# Side-chain changes in a minibinder for a plant zinc-binding domain protein

Target sequence: MCLYPSWCVLCKEDAENIDHLFIHCSYSLKLWWRMLGALGVEWVIPKGCFELPSINLRISGKGKRAGILRDCLFHAIFWNIWMERNRRIFQGHTGVRVEELWDRIKFWASLWASVSGQFKDYHYSTIMRDMMAVLR

Starting minibinder, 84 residues: QSLNSSSRYPMSKEDLKKNVKKLKEAVKKSGMPGAIELMDPKGKPLFLAAEKIGDKIVFYVLVDGEMFEFPDNVDAVVEFMLQQ

Structure prediction before any mutation:
Amino acid sequence: MCLYPSWCVLCKEDAENIDHLFIHCSYSLKLWWRMLGALGVEWVIPKGCFELPSINLRISGKGKRAGILRDCLFHAIFWNIWMERNRRIFQGHTGVRVEELWDRIKFWASLWASVSGQFKDYHYSTIMRDMMAVLR
Amino acid sequence: QSLNSSSRYPMSKEDLKKNVKKLKEAVKKSGMPGAIELMDPKGKPLFLAAEKIGDKIVFYVLVDGEMFEFPDNVDAVVEFMLQQ
């Protein structure tokens, strides 16, 4: 049994645990700050991962399309953080910069939103290009 | 380029295969994920996406709110899409 925390492969500064990986890690925080910037709201970082869904619901008062895209973006951040962490650990990759991961996050969120009924006439690239306008 | 039209019409099996290969090559060159929207004759949308994970391409088919993952096997992806 290891008595020391595991090294976080994203930030390379602190021990990994689930709350660190997703919401306290300096790498992951840059992604959440980009989401907050897109939403135009201030956001208090939650104490743990279990509180993130309730925070998302509180800021989702803008309209149906904005709410769907925000939910897709929220989930895409978690998905991509997990996938990037796994790539670095299990596939030996040096990893990507946070800017590239944010572009991938926008892609997946926009694609998932575009397949929903609320965006059925929108190409994902349009949603991705106009993400700020859609989210407001 | 015609960003608004070429991937949204019904395609023959051979045209579909060509588009899957084209997506694969675009993702390999860019390193970024991409997707094309396809529509069956009934107007049901079907999305083909791909990304590069390490040196491997992974395909995803999105239909009816579900995502199906495939290894780098163009024929398997095409056959699955034709069954939808």
């Amino acid at each position: 049994m290891c008595l020391y925390p595991s090294w976080c492969v994203l930030c390379k500064e602190d021990a990994e645990n689930i709350d660190h990986l997703f919401i306290h890690c300096s790498y992951s925080l840059k992604l959440w700050w980009r989401m907050l910037g897109a939403l135009g709201v201030e956001w208090v970082i939650p104490k743990g991962c279990f509180e993130l869904p309730s925070i998302n619901l509180r800021i989702s008062g803008k309209g149906k399309r904005a709410g769907i895209l925000r939910d897709c973006l929220f989930h895409a951040i978690f998905w991509n953080i997990w996938m990037e962490r796994n790539r670095r650990i299990f596939q030996g990759h040096t990893g990507v910069r946070v800017e590239e991961l944010w572009d991938r996050i926008k892609f997946w969120a926009s694609l998932w939103a575009s397949v929903s009924g609320q965006f059925k006439d929108y190409h994902y690239s349009t949603i991705m290009r106009d993400m700020m306008a859609v989210l407001r | 380029q015609s960003l608004n039209s070429s991937s949204r019409y019904p395609m023959s099996k051979e045209d579909l295969k060509k588009n899957v290969k084209k997506l694969k090559e675009a993702v390999k060159k860019s390193g970024m994920p991409g997707a094309i929207e396809l529509m069956d004759p009934k107007g049901k949308p079907l999305f083909l996406a791909a990304e590069k994970i390490g040196d491997k391409i992974v395909f995803y088919v999105l239909v009816d709110g579900e995502m199906f993952e495939f290894p780098d096997n163009v024929d398997a992806v095409v056959e699955f899409m034709l069954q939808q």

The target is a reverse transcriptase zinc-binding domain-containing protein from Amygdaloideae, or possibly one domain of it. The site is mostly helical, with aromatic and greasy side chains (Trp79, Phe107, Trp108, Leu111, Trp112, Val115, Tyr124) alongside Arg87 and Arg104. The binder meets it with several strands and a loop.

All structures and binding effects here are computed, and none has been tested experimentally. Each variant is built on the incumbent, the best design so far, and compared with it. Changed residues always belong to the binder, and their contact partners to the target.

## Ala49→Gly

Ala49, on the binder's second strand, rests against target Trp108. Changing it to glycine is expected to weaken binding sharply. No reliable bound structure emerges, perhaps because glycine removes a small packing surface and loosens the strand.

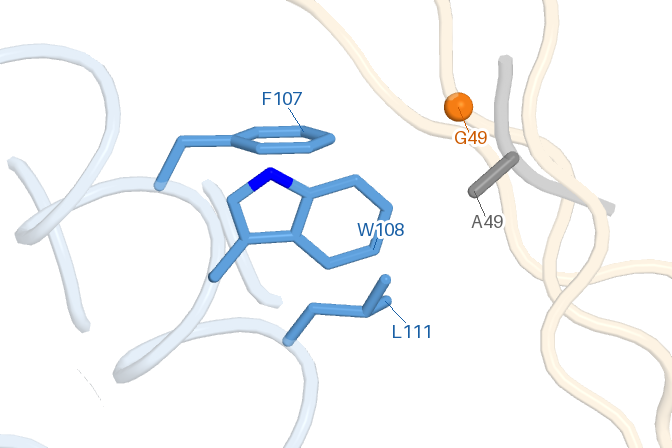
Ala49→Gly near target Phe107, Trp108 and Leu111, with the old side chain gray, the new one orange and target residues blue. Throughout, dashed lines are the polar contacts of just the one model drawn; only those that persist from model to model count as bonds in the text.

## Glu51→Met

On the same strand, Glu51 forms a salt bridge with target Arg104. The methionine variant performs far worse than the incumbent in the predictions. Its placement is uncertain, but a neutral side chain cannot replace that charge pairing.

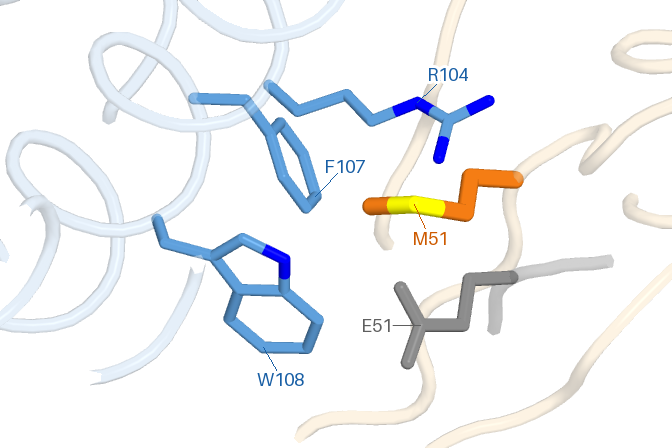
Glu51→Met near target Arg104, Phe107 and Trp108.

## Leu62→Trp

Leu62, on the third strand, lies against target Leu111. With tryptophan here, predicted binding heads steeply downward. The model finds no convincing complex, and the large ring may simply not fit.

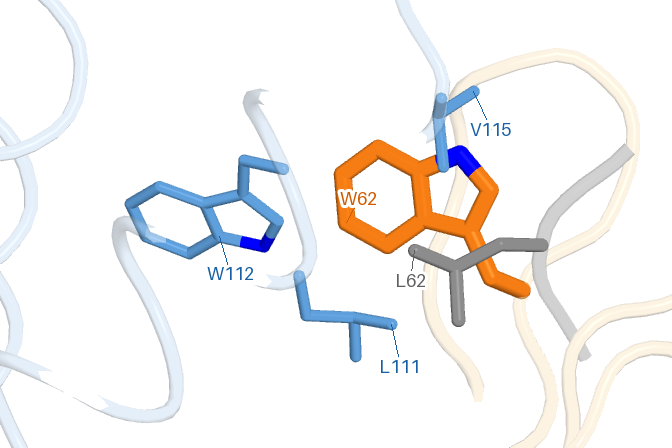
Leu62→Trp near target Leu111, Trp112 and Val115.

## Glu51→Val

This change puts valine in place of the glutamate paired with target Arg104. Predicted affinity falls far below the incumbent's, and the binding mode is unresolved. Valine suits strands, so the missing carboxylate is the likelier problem.

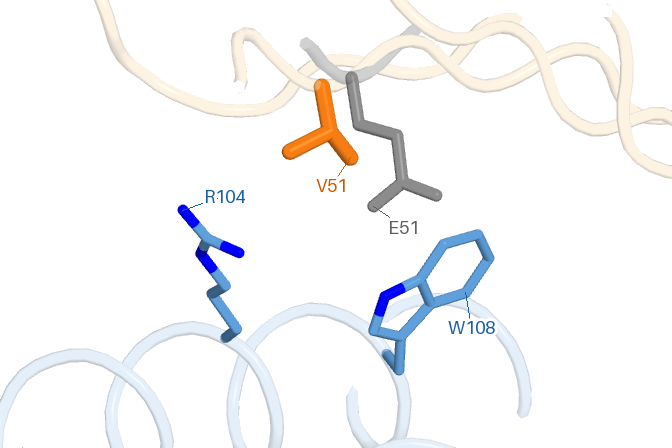
Glu51→Val near target Arg104 and Trp108.

## Pro33→Glu

Pro33 sits in a binder loop, touching target Arg104 and Phe107. Glutamate is expected to weaken binding greatly, and no dependable arrangement is found. Proline's rigidity and nonpolar ring may matter more than a charge near the arginine.

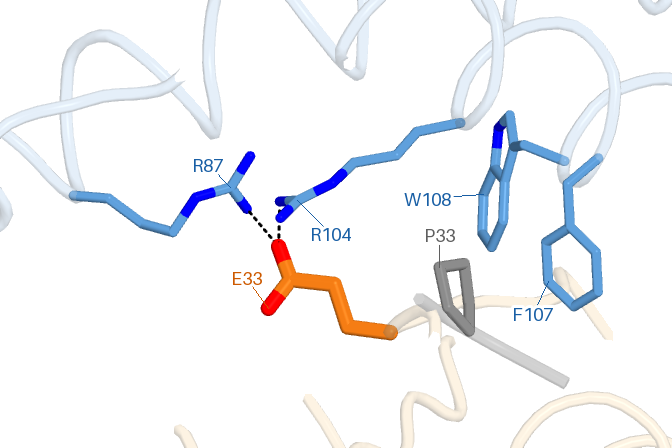
Pro33→Glu near target Arg87, Arg104, Phe107 and Trp108.

## Tyr60→Phe, Leu62→Trp and Met67→Glu

Tyr60 on the third strand and Met67 on the fourth both contact target Trp108, while Leu62 meets Leu111. The combined variant does worse in the model, with no trustworthy docked structure. Leu62→Trp is a suspect, although its predicted penalty alone is larger, which the contacts do not explain.

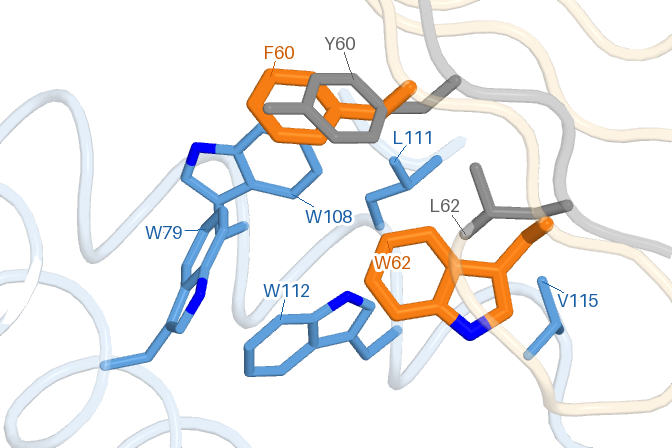
Tyr60→Phe and Leu62→Trp near target Trp79, Trp108, Leu111, Trp112 and Val115.

## Phe47→Tyr

Phe47, on the second strand, covers target Leu111 and Val115. Adding a hydroxyl moves predicted binding upward, and this variant becomes the incumbent.

Tyr47 keeps only the Val115 contact. Elsewhere, binder Ala49 reaches Phe107, Glu51 gains a salt bridge to Arg87, and Tyr60 hydrogen-bonds to that same arginine. The benefit may come from a small reseating of the whole sheet.

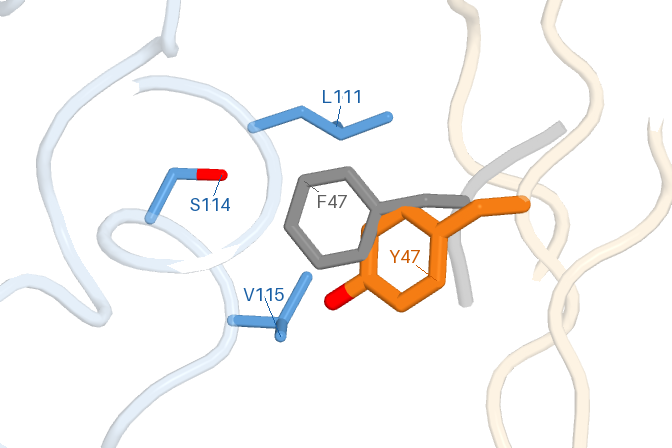
Phe47→Tyr near target Leu111, Ser114 and Val115.

## Tyr60→Met

Tyr60 now combines its hydrogen bond to target Arg87 with packing against Trp108. With methionine, modelled affinity drops heavily and the complex is poorly defined. A flexible chain probably substitutes badly for a flat ring with a polar tip.

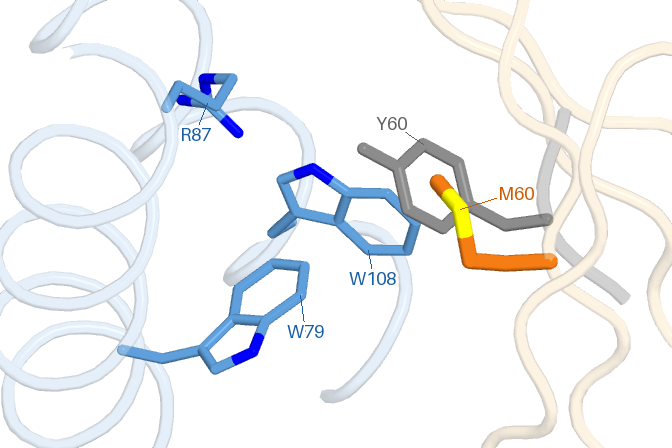
Tyr60→Met near target Trp79, Arg87 and Trp108.

## Met67→Gln

In the incumbent, Met67 touches target Trp79 and Trp108. Glutamine is expected to improve binding, and the change is carried forward.

Gln67 stays against Trp108 and adds a hydrogen bond to Trp112, suggesting that an amide suits this edge of the aromatic patch. The gain comes even though binder Ala49 loses its firm packing and Tyr60 its bond to Arg87.

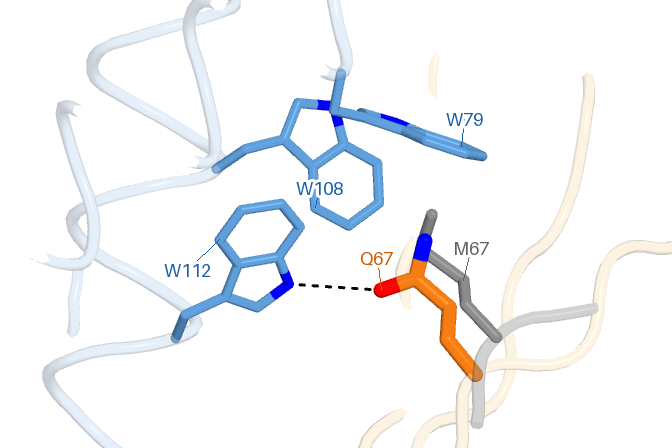
Met67→Gln near target Trp79, Trp108 and Trp112.

## Met32→Leu, Gly34→Glu and Glu66→Gly

Met32, in the loop, contacts target Asp103. Gly34, on the first strand, grazes Phe107 and Tyr124, and Glu66, on the fourth, has no lasting partner. This variant outperforms the incumbent in the predictions and replaces it.

Leu32 lets go of Asp103, Glu34 remains peripheral, and Gly66 stays unengaged. Binder Glu51 gains a hydrogen bond to Trp108, so the effect may be indirect, and no single change can be credited.

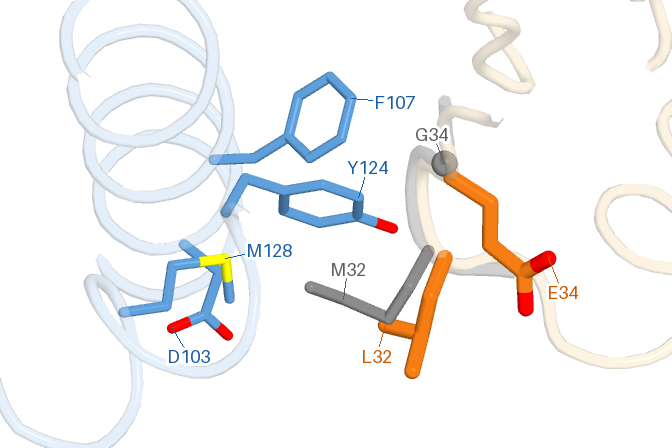
Gly34→Glu and Met32→Leu near target Asp103, Phe107, Tyr124 and Met128.

## Leu62→Phe

Leu62 still sits against target Leu111. Phenylalanine sends predicted binding sharply down.

The ring reaches Trp108, Leu111 and Trp112, and binder Glu51 regains its bridge to Arg104. However, both Glu51's hydrogen bond and Gln67's packing with Trp108 disappear. As with tryptophan, extra bulk seems to disturb the fit, so broader contact need not mean better contact.

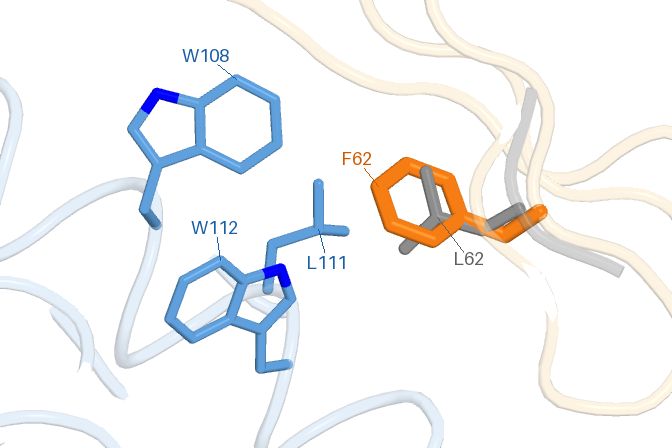
Leu62→Phe near target Trp108, Leu111 and Trp112.

## Ala35→Ile

Ala35, on the first strand, nestles among target Phe107, Leu111 and Tyr124, with a backbone hydrogen bond to Tyr124. Isoleucine lowers computed affinity drastically and yields no credible complex. The space probably has room for little beyond a methyl group.

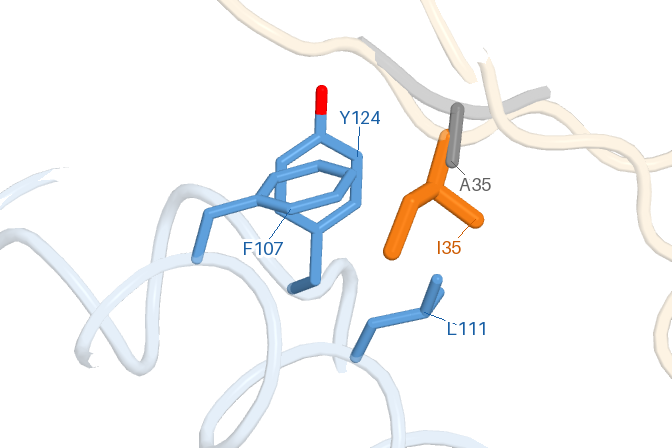
Ala35→Ile, overlaid on the incumbent's pose, near target Phe107, Leu111 and Tyr124.

## Glu34→Pro, Ala35→Trp and Glu51→Gly

Glu34 brushes target Phe107 and Tyr124, Ala35 tucks in beside them, and Glu51 bonds with Arg87 and Trp108. Together these changes are expected to weaken binding severely, and the model cannot place the binder with confidence. Any could contribute: proline disrupts strands, tryptophan may crowd the pocket, and glycine removes the carboxylate.

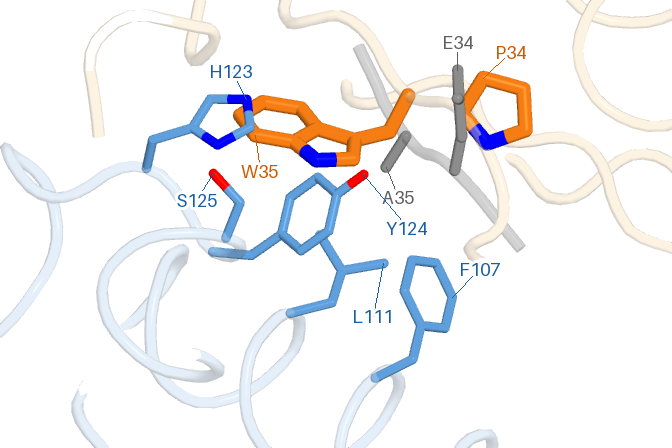
Ala35→Trp and Glu34→Pro, overlaid on the incumbent's pose, near target Phe107, Leu111, His123, Tyr124 and Ser125.

## Glu34→Val

Glu34 makes only glancing contact with target Phe107 and Tyr124. The valine variant is predicted to fare worse than the incumbent. It touches the same residues just as lightly, so the contacts offer no explanation.

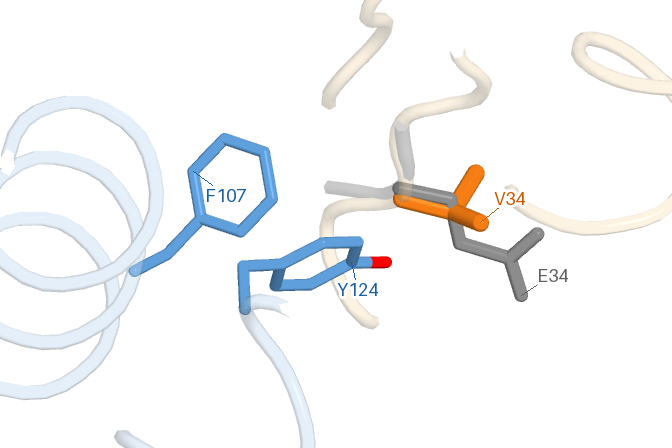
Glu34→Val near target Phe107 and Tyr124.

## Ala49→Val

By now Ala49 only skims target Phe107, Trp108 and Leu111. With valine, predicted binding moves neither clearly up nor down, and alanine stays. Val49 packs against all of them for no evident gain. Given the glycine result, a small side chain seems sufficient.

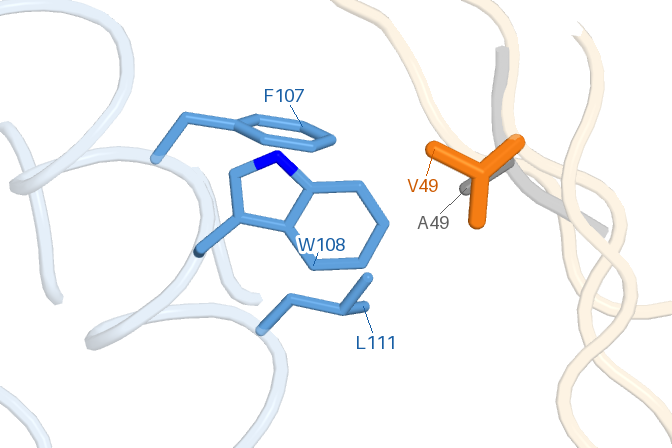
Ala49→Val near target Phe107, Trp108 and Leu111.

## Glu34→Asp

This change shortens the acid at the fringe of target Phe107 and Tyr124. Modelled affinity is about maintained, and the incumbent remains.

Asp34 hydrogen-bonds to Tyr124 and binder Ala49 packs against Trp108. Meanwhile, Ala35 loses its backbone bond to Tyr124 and Glu51 its bridge to Arg87. These gains and losses may cancel.

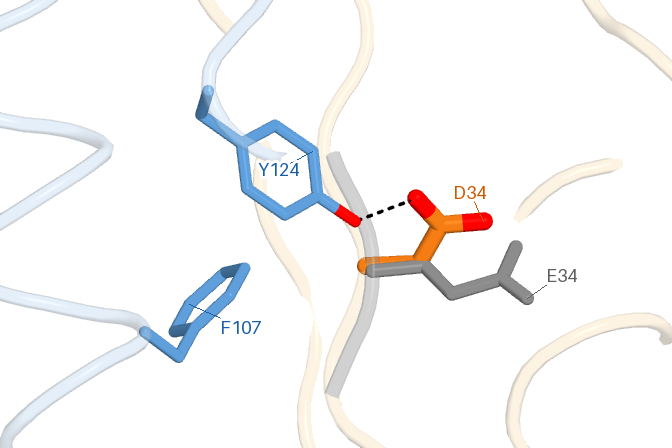
Glu34→Asp near target Phe107 and Tyr124.

## Gln67→Pro

Gln67 leans on target Trp108 and hydrogen-bonds to Trp112. Proline is expected to leave binding roughly as is, so glutamine is kept. Pro67 gives up the bond but packs against Trp79 and Trp108, which suggests that compact ring packing can compensate.

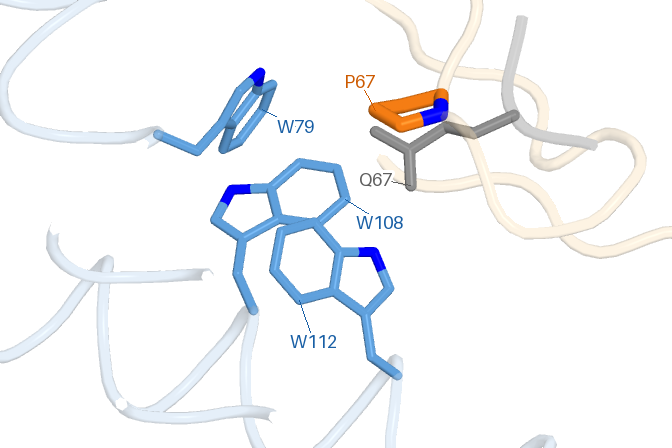
Gln67→Pro near target Trp79, Trp108 and Trp112.

## Tyr47→Leu, Glu51→Leu and Tyr60→Phe

Tyr47 touches target Val115, Glu51 engages Arg87 and Trp108, and Tyr60 lies against Trp79 and Trp108. This variant's predicted performance is far below the incumbent's.

Leu47 shifts to Leu111, Phe60 keeps both tryptophans, and Leu51 trades polar bonds for packing against Arg104 and Trp108. Losing the acid fits the earlier results at 51, though the changes cannot be separated.

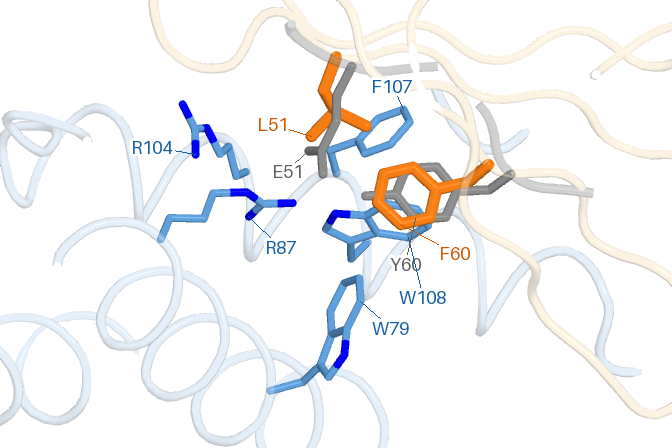
Tyr60→Phe and Glu51→Leu near target Trp79, Arg87, Arg104, Phe107 and Trp108.

## The final design

The best design carries Phe47→Tyr, Met67→Gln and the joint Met32→Leu, Gly34→Glu and Glu66→Gly changes. It is predicted to bind far better than the start, with a confidently modelled interface.

Final sequence: QSLNSSSRYPMSKEDLKKNVKKLKEAVKKSGLPEAIELMDPKGKPLYLAAEKIGDKIVFYVLVDGGQFEFPDNVDAVVEFMLQQ

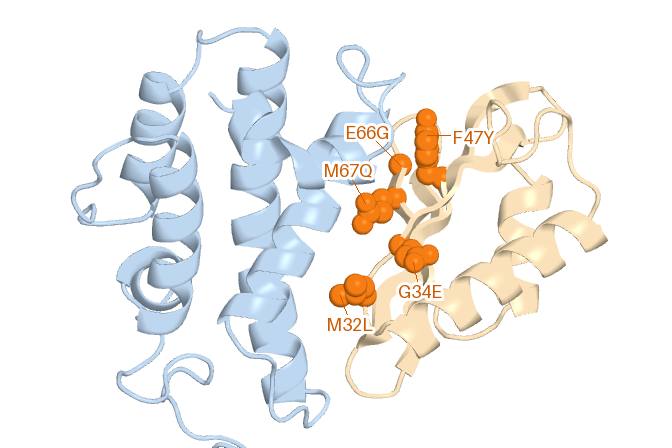
The final complex, with the target pale blue, the binder pale orange and side chains that differ from the start as orange spheres.

## What this target wants

The predictions favor closely sized side chains over the target's greasy patch: binder Pro33 against Phe107, tiny Ala35 beside Tyr124, Leu62 on Leu111, and alanine or valine at 49. They favor tyrosine at 47, over Val115, and at 60, against Trp79 and Trp108.

They also favor an acid at binder position 51, where glutamate pairs with Arg87 and hydrogen-bonds to Trp108. Next to it, the binder's Lys52 backbone bonds to Arg104, and its Ile53 packs against Arg87 and His93, though neither is varied here. Glutamine or proline suits 67, and either acid does better than valine at 34.

The changes to avoid, according to the models, are added bulk at 35 or 62, glycine at 49, glutamate at 33, methionine at 60, and nonpolar replacements for Glu51.